Engineer: The binder covers a surface of the tRNA methyltransferase TsaA, from the Rhizobium/Agrobacterium group, built mostly of strands and loops.

The target sequence is: MKNCLVDAPLRLNELAVDAEPPSDDHITFIGTVRTPWTTTEKPPRMGERSGPICTIEILRQWRTALSGIEQYPFLEVLYWMHLSRRDLLLQCPADDGLSKGTFSIRSPIRPNPIATSIVRLESRLEGSLFVRGMDCYDNTPVLDIKPYRGLCRPLR

The starting 66-residue minibinder is: GKFELSEEFFKDFGKQLKDFFNFFLKNKDKGFSKEDWIQMFLSYAKTFFEDYGADELYEELKRLLQ

Analyst: All structures and binding outcomes here are predictions, unsupported by experiment. The binder's first helix lies against target Leu125 and Phe130, while its second reaches Ile53, Arg34 and Arg60.

Engineer: What do D19Q, F32L and M40E do together?

Analyst: They give a far poorer predicted binder, with no reliable placement on the target. Originally, binder Asp19 sits near the like-charged target Glu126, Phe32 rests against Ile53 and Glu122, and Met40 against Phe130. Putting a charge beside that ring may be costly, but the edits cannot be separated.

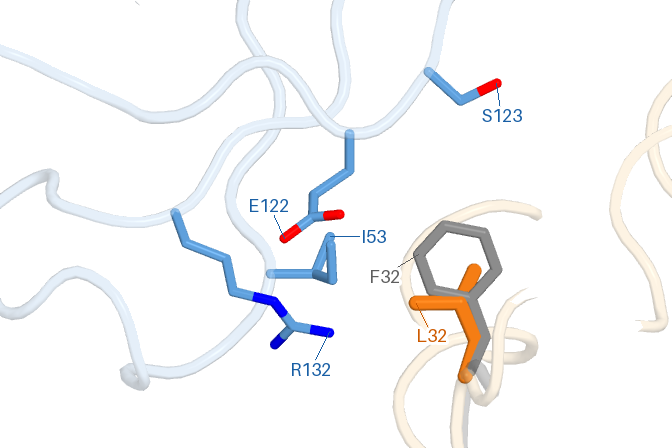
F32L overlaid on the earlier pose near target Ile53 and Glu122, with the old side chain gray, the new orange and target residues blue. The close-ups each come from a single predicted structure, whose polar contacts are dashed; only those that persist from model to model count as bonds in the text.

Engineer: And K30L, in the binder's loop?

Analyst: Predicted affinity is lower. Lysine grazes target Glu122 and Ser123, and leucine only Glu122. Such faint contacts explain little, though a positive charge may help near the glutamate.

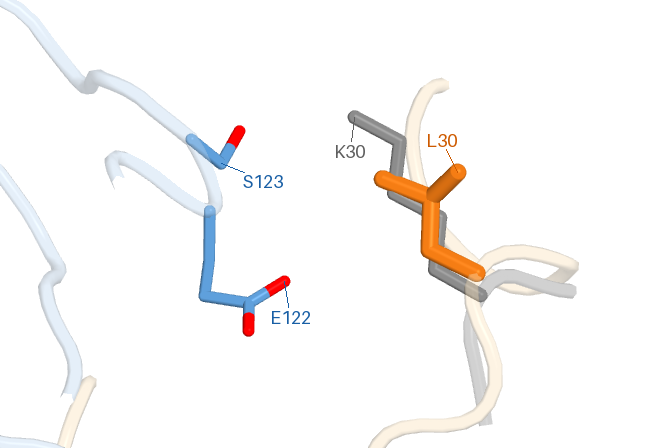
K30L beside target Glu122 and Ser123.

Engineer: How about F32Y, Q39D and M40L?

Analyst: A large predicted loss, leaving the pose uncertain. Binder Gln39 only brushes target Thr55 beforehand, whereas Phe32 and Met40 make firmer contacts. Disturbing those is a plausible cause, though unproven.

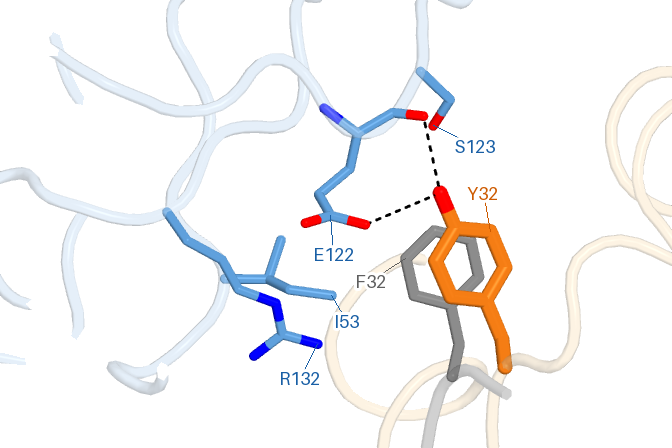
F32Y near target Ile53, Glu122 and Arg132.

Engineer: What about S43G, in the second helix?

Analyst: It is predicted to strengthen binding and becomes the baseline. Serine touches target Arg34 and hydrogen-bonds to Thr55; glycine instead bonds to Arg34 through its backbone. Binder Gln39 now meets Ile53, and Lys46 gains a salt bridge to Asp138 and a hydrogen bond to Asn139. Removing the side chain probably lets the helix settle closer.

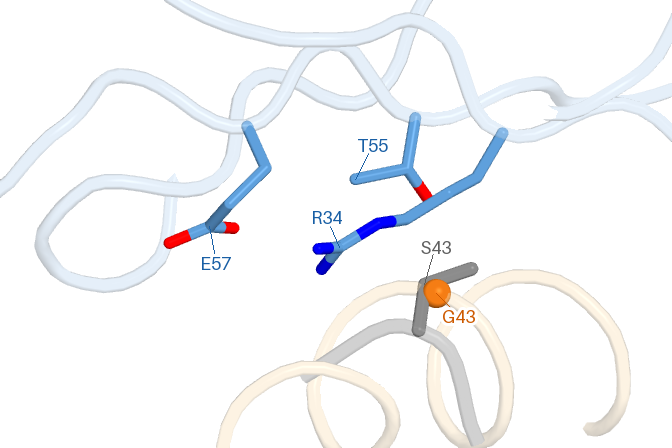
S43G with target Arg34, Thr55 and Glu57.

Engineer: What happens with K46L?

Analyst: It is expected to be a weaker binder. Leucine still touches target Arg34 but cannot keep lysine's bonds to Asp138 and Asn139. Binder Gly43 and Thr47 also lose their hydrogen bonds to Arg34. The charged tip seems to secure this stretch of helix.

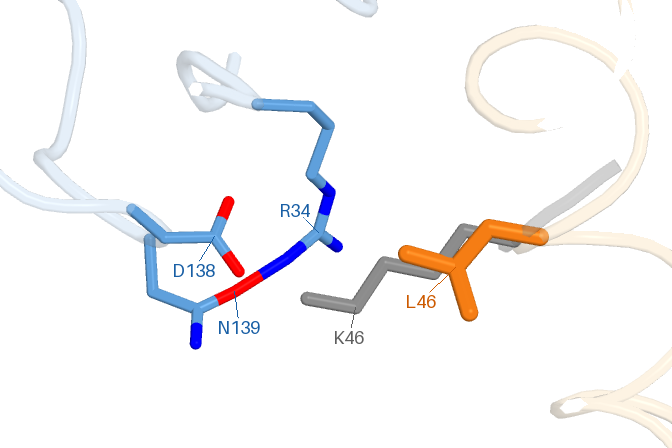
K46L with target Arg34, Asp138 and Asn139.

Engineer: And F32Q?

Analyst: Predicted affinity is much lower. The residue leaves target Glu122 for Pro52 and Ile53, bonding to the latter's backbone, and the pose shifts. Binder Phe23 trades Arg124 and Leu125 for Ile53, while Asn27 loses its hydrogen bond to Ser123. The phenylalanine apparently helps position the first helix.

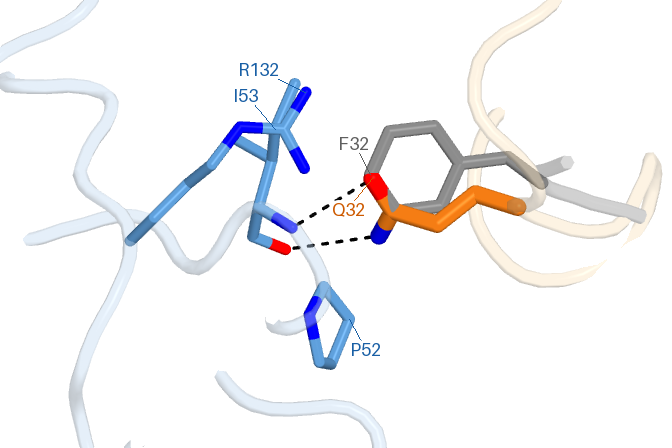
F32Q near target Pro52 and Ile53, with the old binder overlaid on the new pose.

Engineer: How does Y44R fare?

Analyst: Predicted affinity is essentially unchanged, so the baseline stays. Tyrosine touches target Leu125 and hydrogen-bonds to Glu126. Arginine salt-bridges Glu126, bonds to Ser128 and the Leu125 backbone, and reaches Phe130. However, binder Phe20 loses Leu125, Phe23 loses Arg124 and Gly43 loses Arg34, perhaps cancelling those additions.

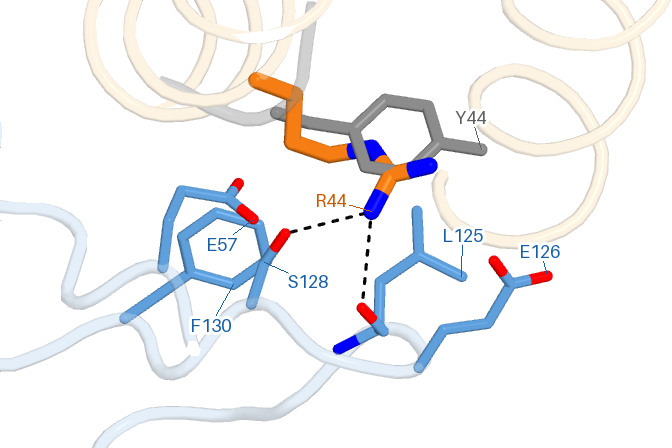
Y44R among target Leu125, Glu126, Ser128 and Phe130.

Engineer: What of D19R, D36E and K46N?

Analyst: That candidate is a poorer predicted binder. Binder Arg19 forms a salt bridge with target Glu126, and Glu36 keeps the aspartate's contacts with Ile53 and Arg132. But Asn46 gives up Asp138 and Asn139, and Gly43 and Thr47 again release Arg34. The resemblance to K46L points toward position 46, without isolating it.

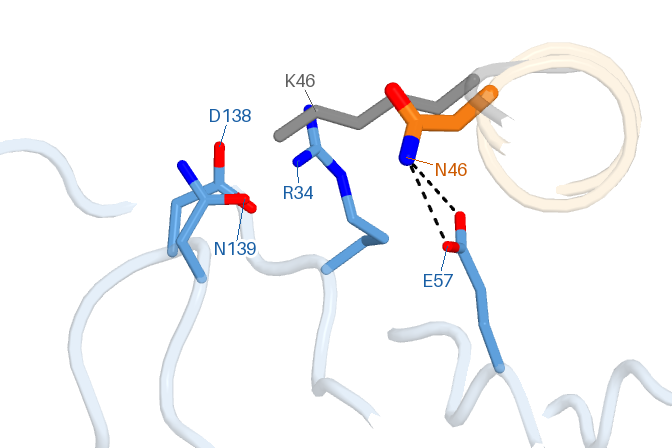
K46N with target Arg34, Asp138 and Asn139.

Engineer: And F23D, in the first helix?

Analyst: It is predicted to weaken binding. The ring spans target Ser123, Arg124, Leu125 and Phe130, whereas aspartate retains only Leu125. Hydrogen bonds from binder Asn27 and Gly43 also disappear. A small, charged group is probably ill suited to this largely nonpolar patch.

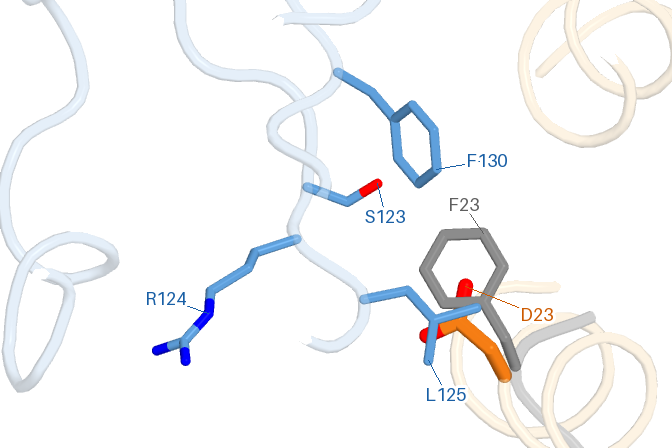
F23D against target Ser123, Arg124, Leu125 and Phe130.

Engineer: What about Q39L with K46R?

Analyst: A predicted gain, and both carry forward. Binder Leu39 keeps the contact with target Ile53, now with a fully nonpolar side chain. Arg46 preserves the bonds to Asp138 and Asn139 despite lying near positive Arg34, and Tyr44 gains Phe130. Either edit could be responsible.

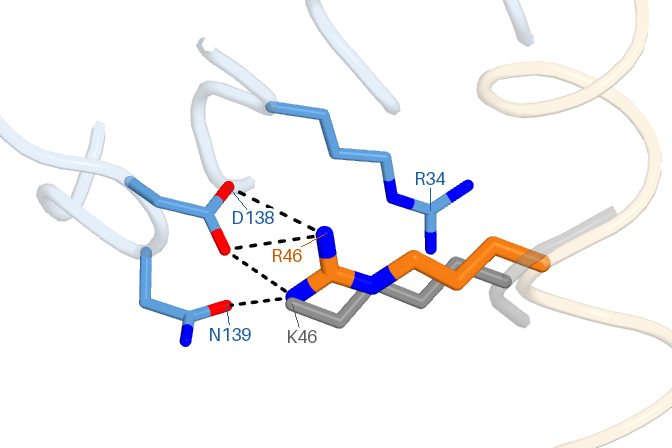
K46R with target Arg34, Asp138 and Asn139.

Engineer: How do E7P, D19K and Q66L fare?

Analyst: The result is a better predicted binder and the new baseline. Binder Lys19 replaces repulsion from target Glu126 with a salt bridge, while Tyr44 keeps its hydrogen bond there but no longer packs against it. Positions 7 and 66 make no lasting target contact before or after. The charge reversal is the likeliest contributor, although a similar bridge does not rescue the D19R candidate.

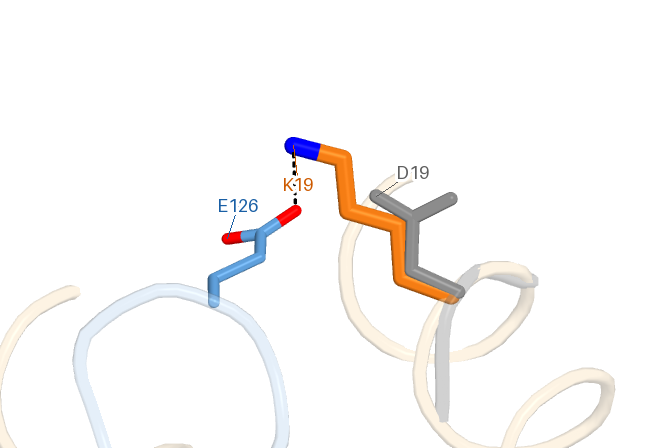
D19K beside target Glu126.

Engineer: And L39F with Y44F?

Analyst: Predicted binding holds about level, and neither is kept. Binder Phe39 extends beyond target Ile53 to Pro36 and Pro52. Phe44 stays against Leu125 and Phe130 but lacks the hydroxyl that bonds to Glu126. The effects may offset each other, or both may be small.

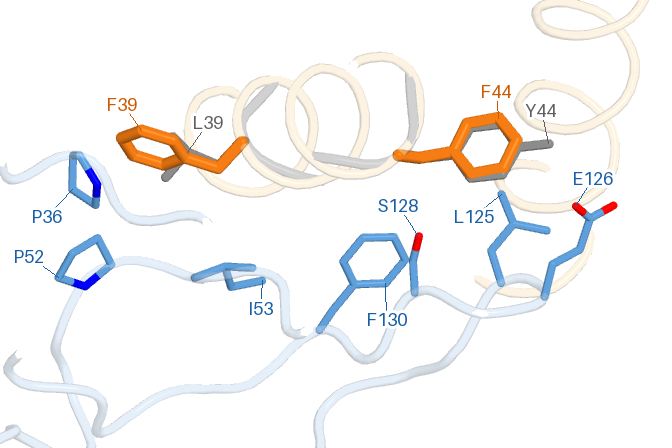
L39F and Y44F with target Pro36, Pro52, Ile53, Leu125, Glu126 and Phe130.

Engineer: What do D36Q and R46W do?

Analyst: They are expected to make a much weaker binder. Neutral Gln36 on the binder keeps target Ile53 but loses the Arg132 salt bridge. Trp46 lies against Thr32, Arg34 and Glu57, abandoning Asp138 and Asn139. Contacts from binder Asn27, Leu39 and Gly43 go too. Added bulk seemingly cannot replace the charge pairs.

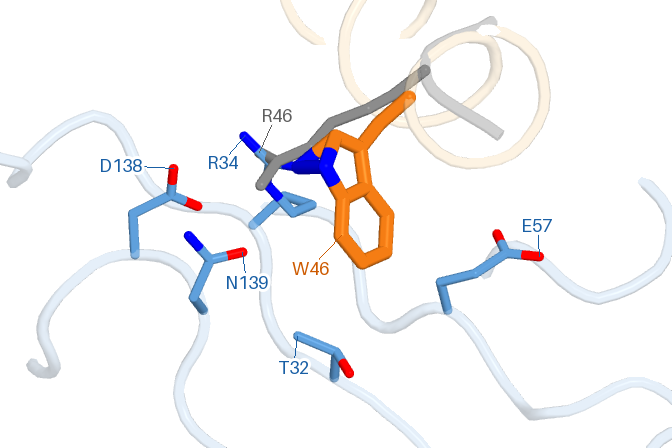
R46W with target Thr32, Arg34, Glu57, Asp138 and Asn139.

Engineer: And M40Y with R46H?

Analyst: Predicted affinity falls sharply, and no dependable pose emerges. Tyrosine might crowd target Phe130 where methionine fits, and the shorter, mostly neutral histidine might lose arginine's bridge to Asp138. Both explanations are conjecture.

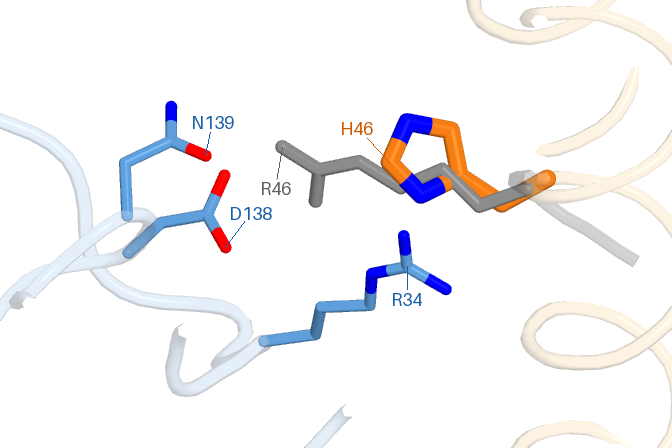
R46H overlaid on the earlier pose near target Arg34, Asp138 and Asn139.

Engineer: How about K30E and F32L?

Analyst: This pair is a far poorer predicted binder. Binder position 30 loses its faint touch on target Ser123, Leu32 merely skims Glu122 where phenylalanine sits firmly, and Asn27 loses its Ser123 bond. That echoes F32Q, although the added negative charge may also matter.

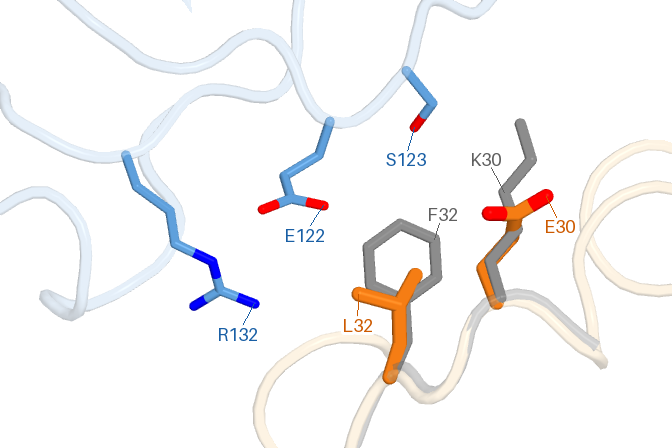
K30E and F32L near target Glu122, Ser123 and Arg132.

Engineer: What about F23D, G43P and Y44F?

Analyst: The predicted loss is large, and the binder's placement is unresolved. F23D is already unfavorable alone, and Y44F removes the hydroxyl facing target Glu126. Proline could distort the helix where binder Gly43 bonds to Arg34, but its share is unknown.

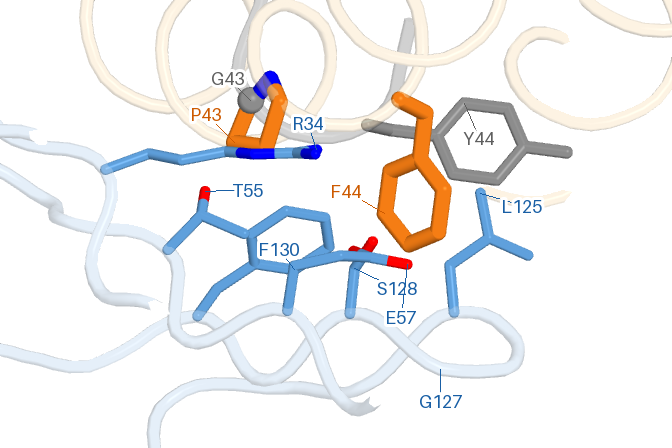
G43P and Y44F overlaid on the earlier pose near target Arg34, Thr55, Leu125 and Phe130.

Engineer: Which design comes out best?

Analyst: The one carrying E7P, D19K, Q39L, S43G, K46R and Q66L. It has a confidently modelled interface and is a far better predicted binder than the start.

Its sequence is: GKFELSPEFFKDFGKQLKKFFNFFLKNKDKGFSKEDWILMFLGYARTFFEDYGADELYEELKRLLL

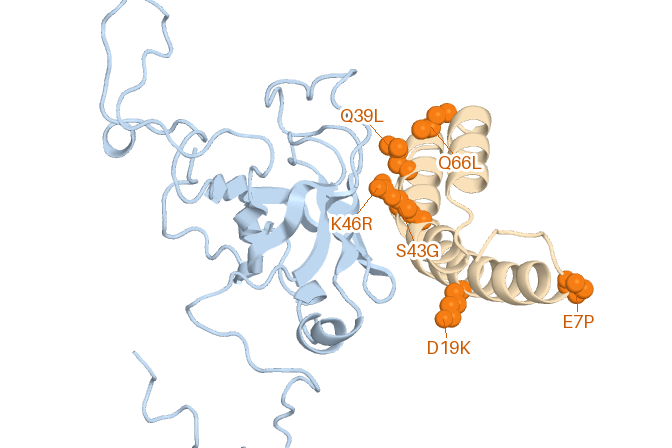
The final complex, with the target pale blue, the binder pale orange and side chains differing from the start as orange spheres.

Engineer: So what does this target want from a binder?

Analyst: The predictions favor nonpolar cover surrounded by complementary charges. On the binder, that means phenylalanine at 23 over target Leu125 and Phe130, phenylalanine at 32 against Glu122, and glycine at 43 beside Arg34. Position 46 prefers a long, positive side chain for Asp138 and Asn139.

With less direct evidence, they favor lysine at 19 facing Glu126, an acid at 36 facing Arg132, a hydrophobic residue at 39 on Ile53 and methionine at 40 on Phe130. Binder Asn27 bonds to Ser123, Thr47 and Glu50 hold Arg34, and Asp51 pairs with Arg60, though none is varied. Position 44 is more tolerant, accepting tyrosine or arginine.

Avoid aspartate at 23, leucine at 30, replacing Phe32 or removing the positive charge at 46. Be wary of changing Met40 or placing proline at 43, although those edits appear only in combinations.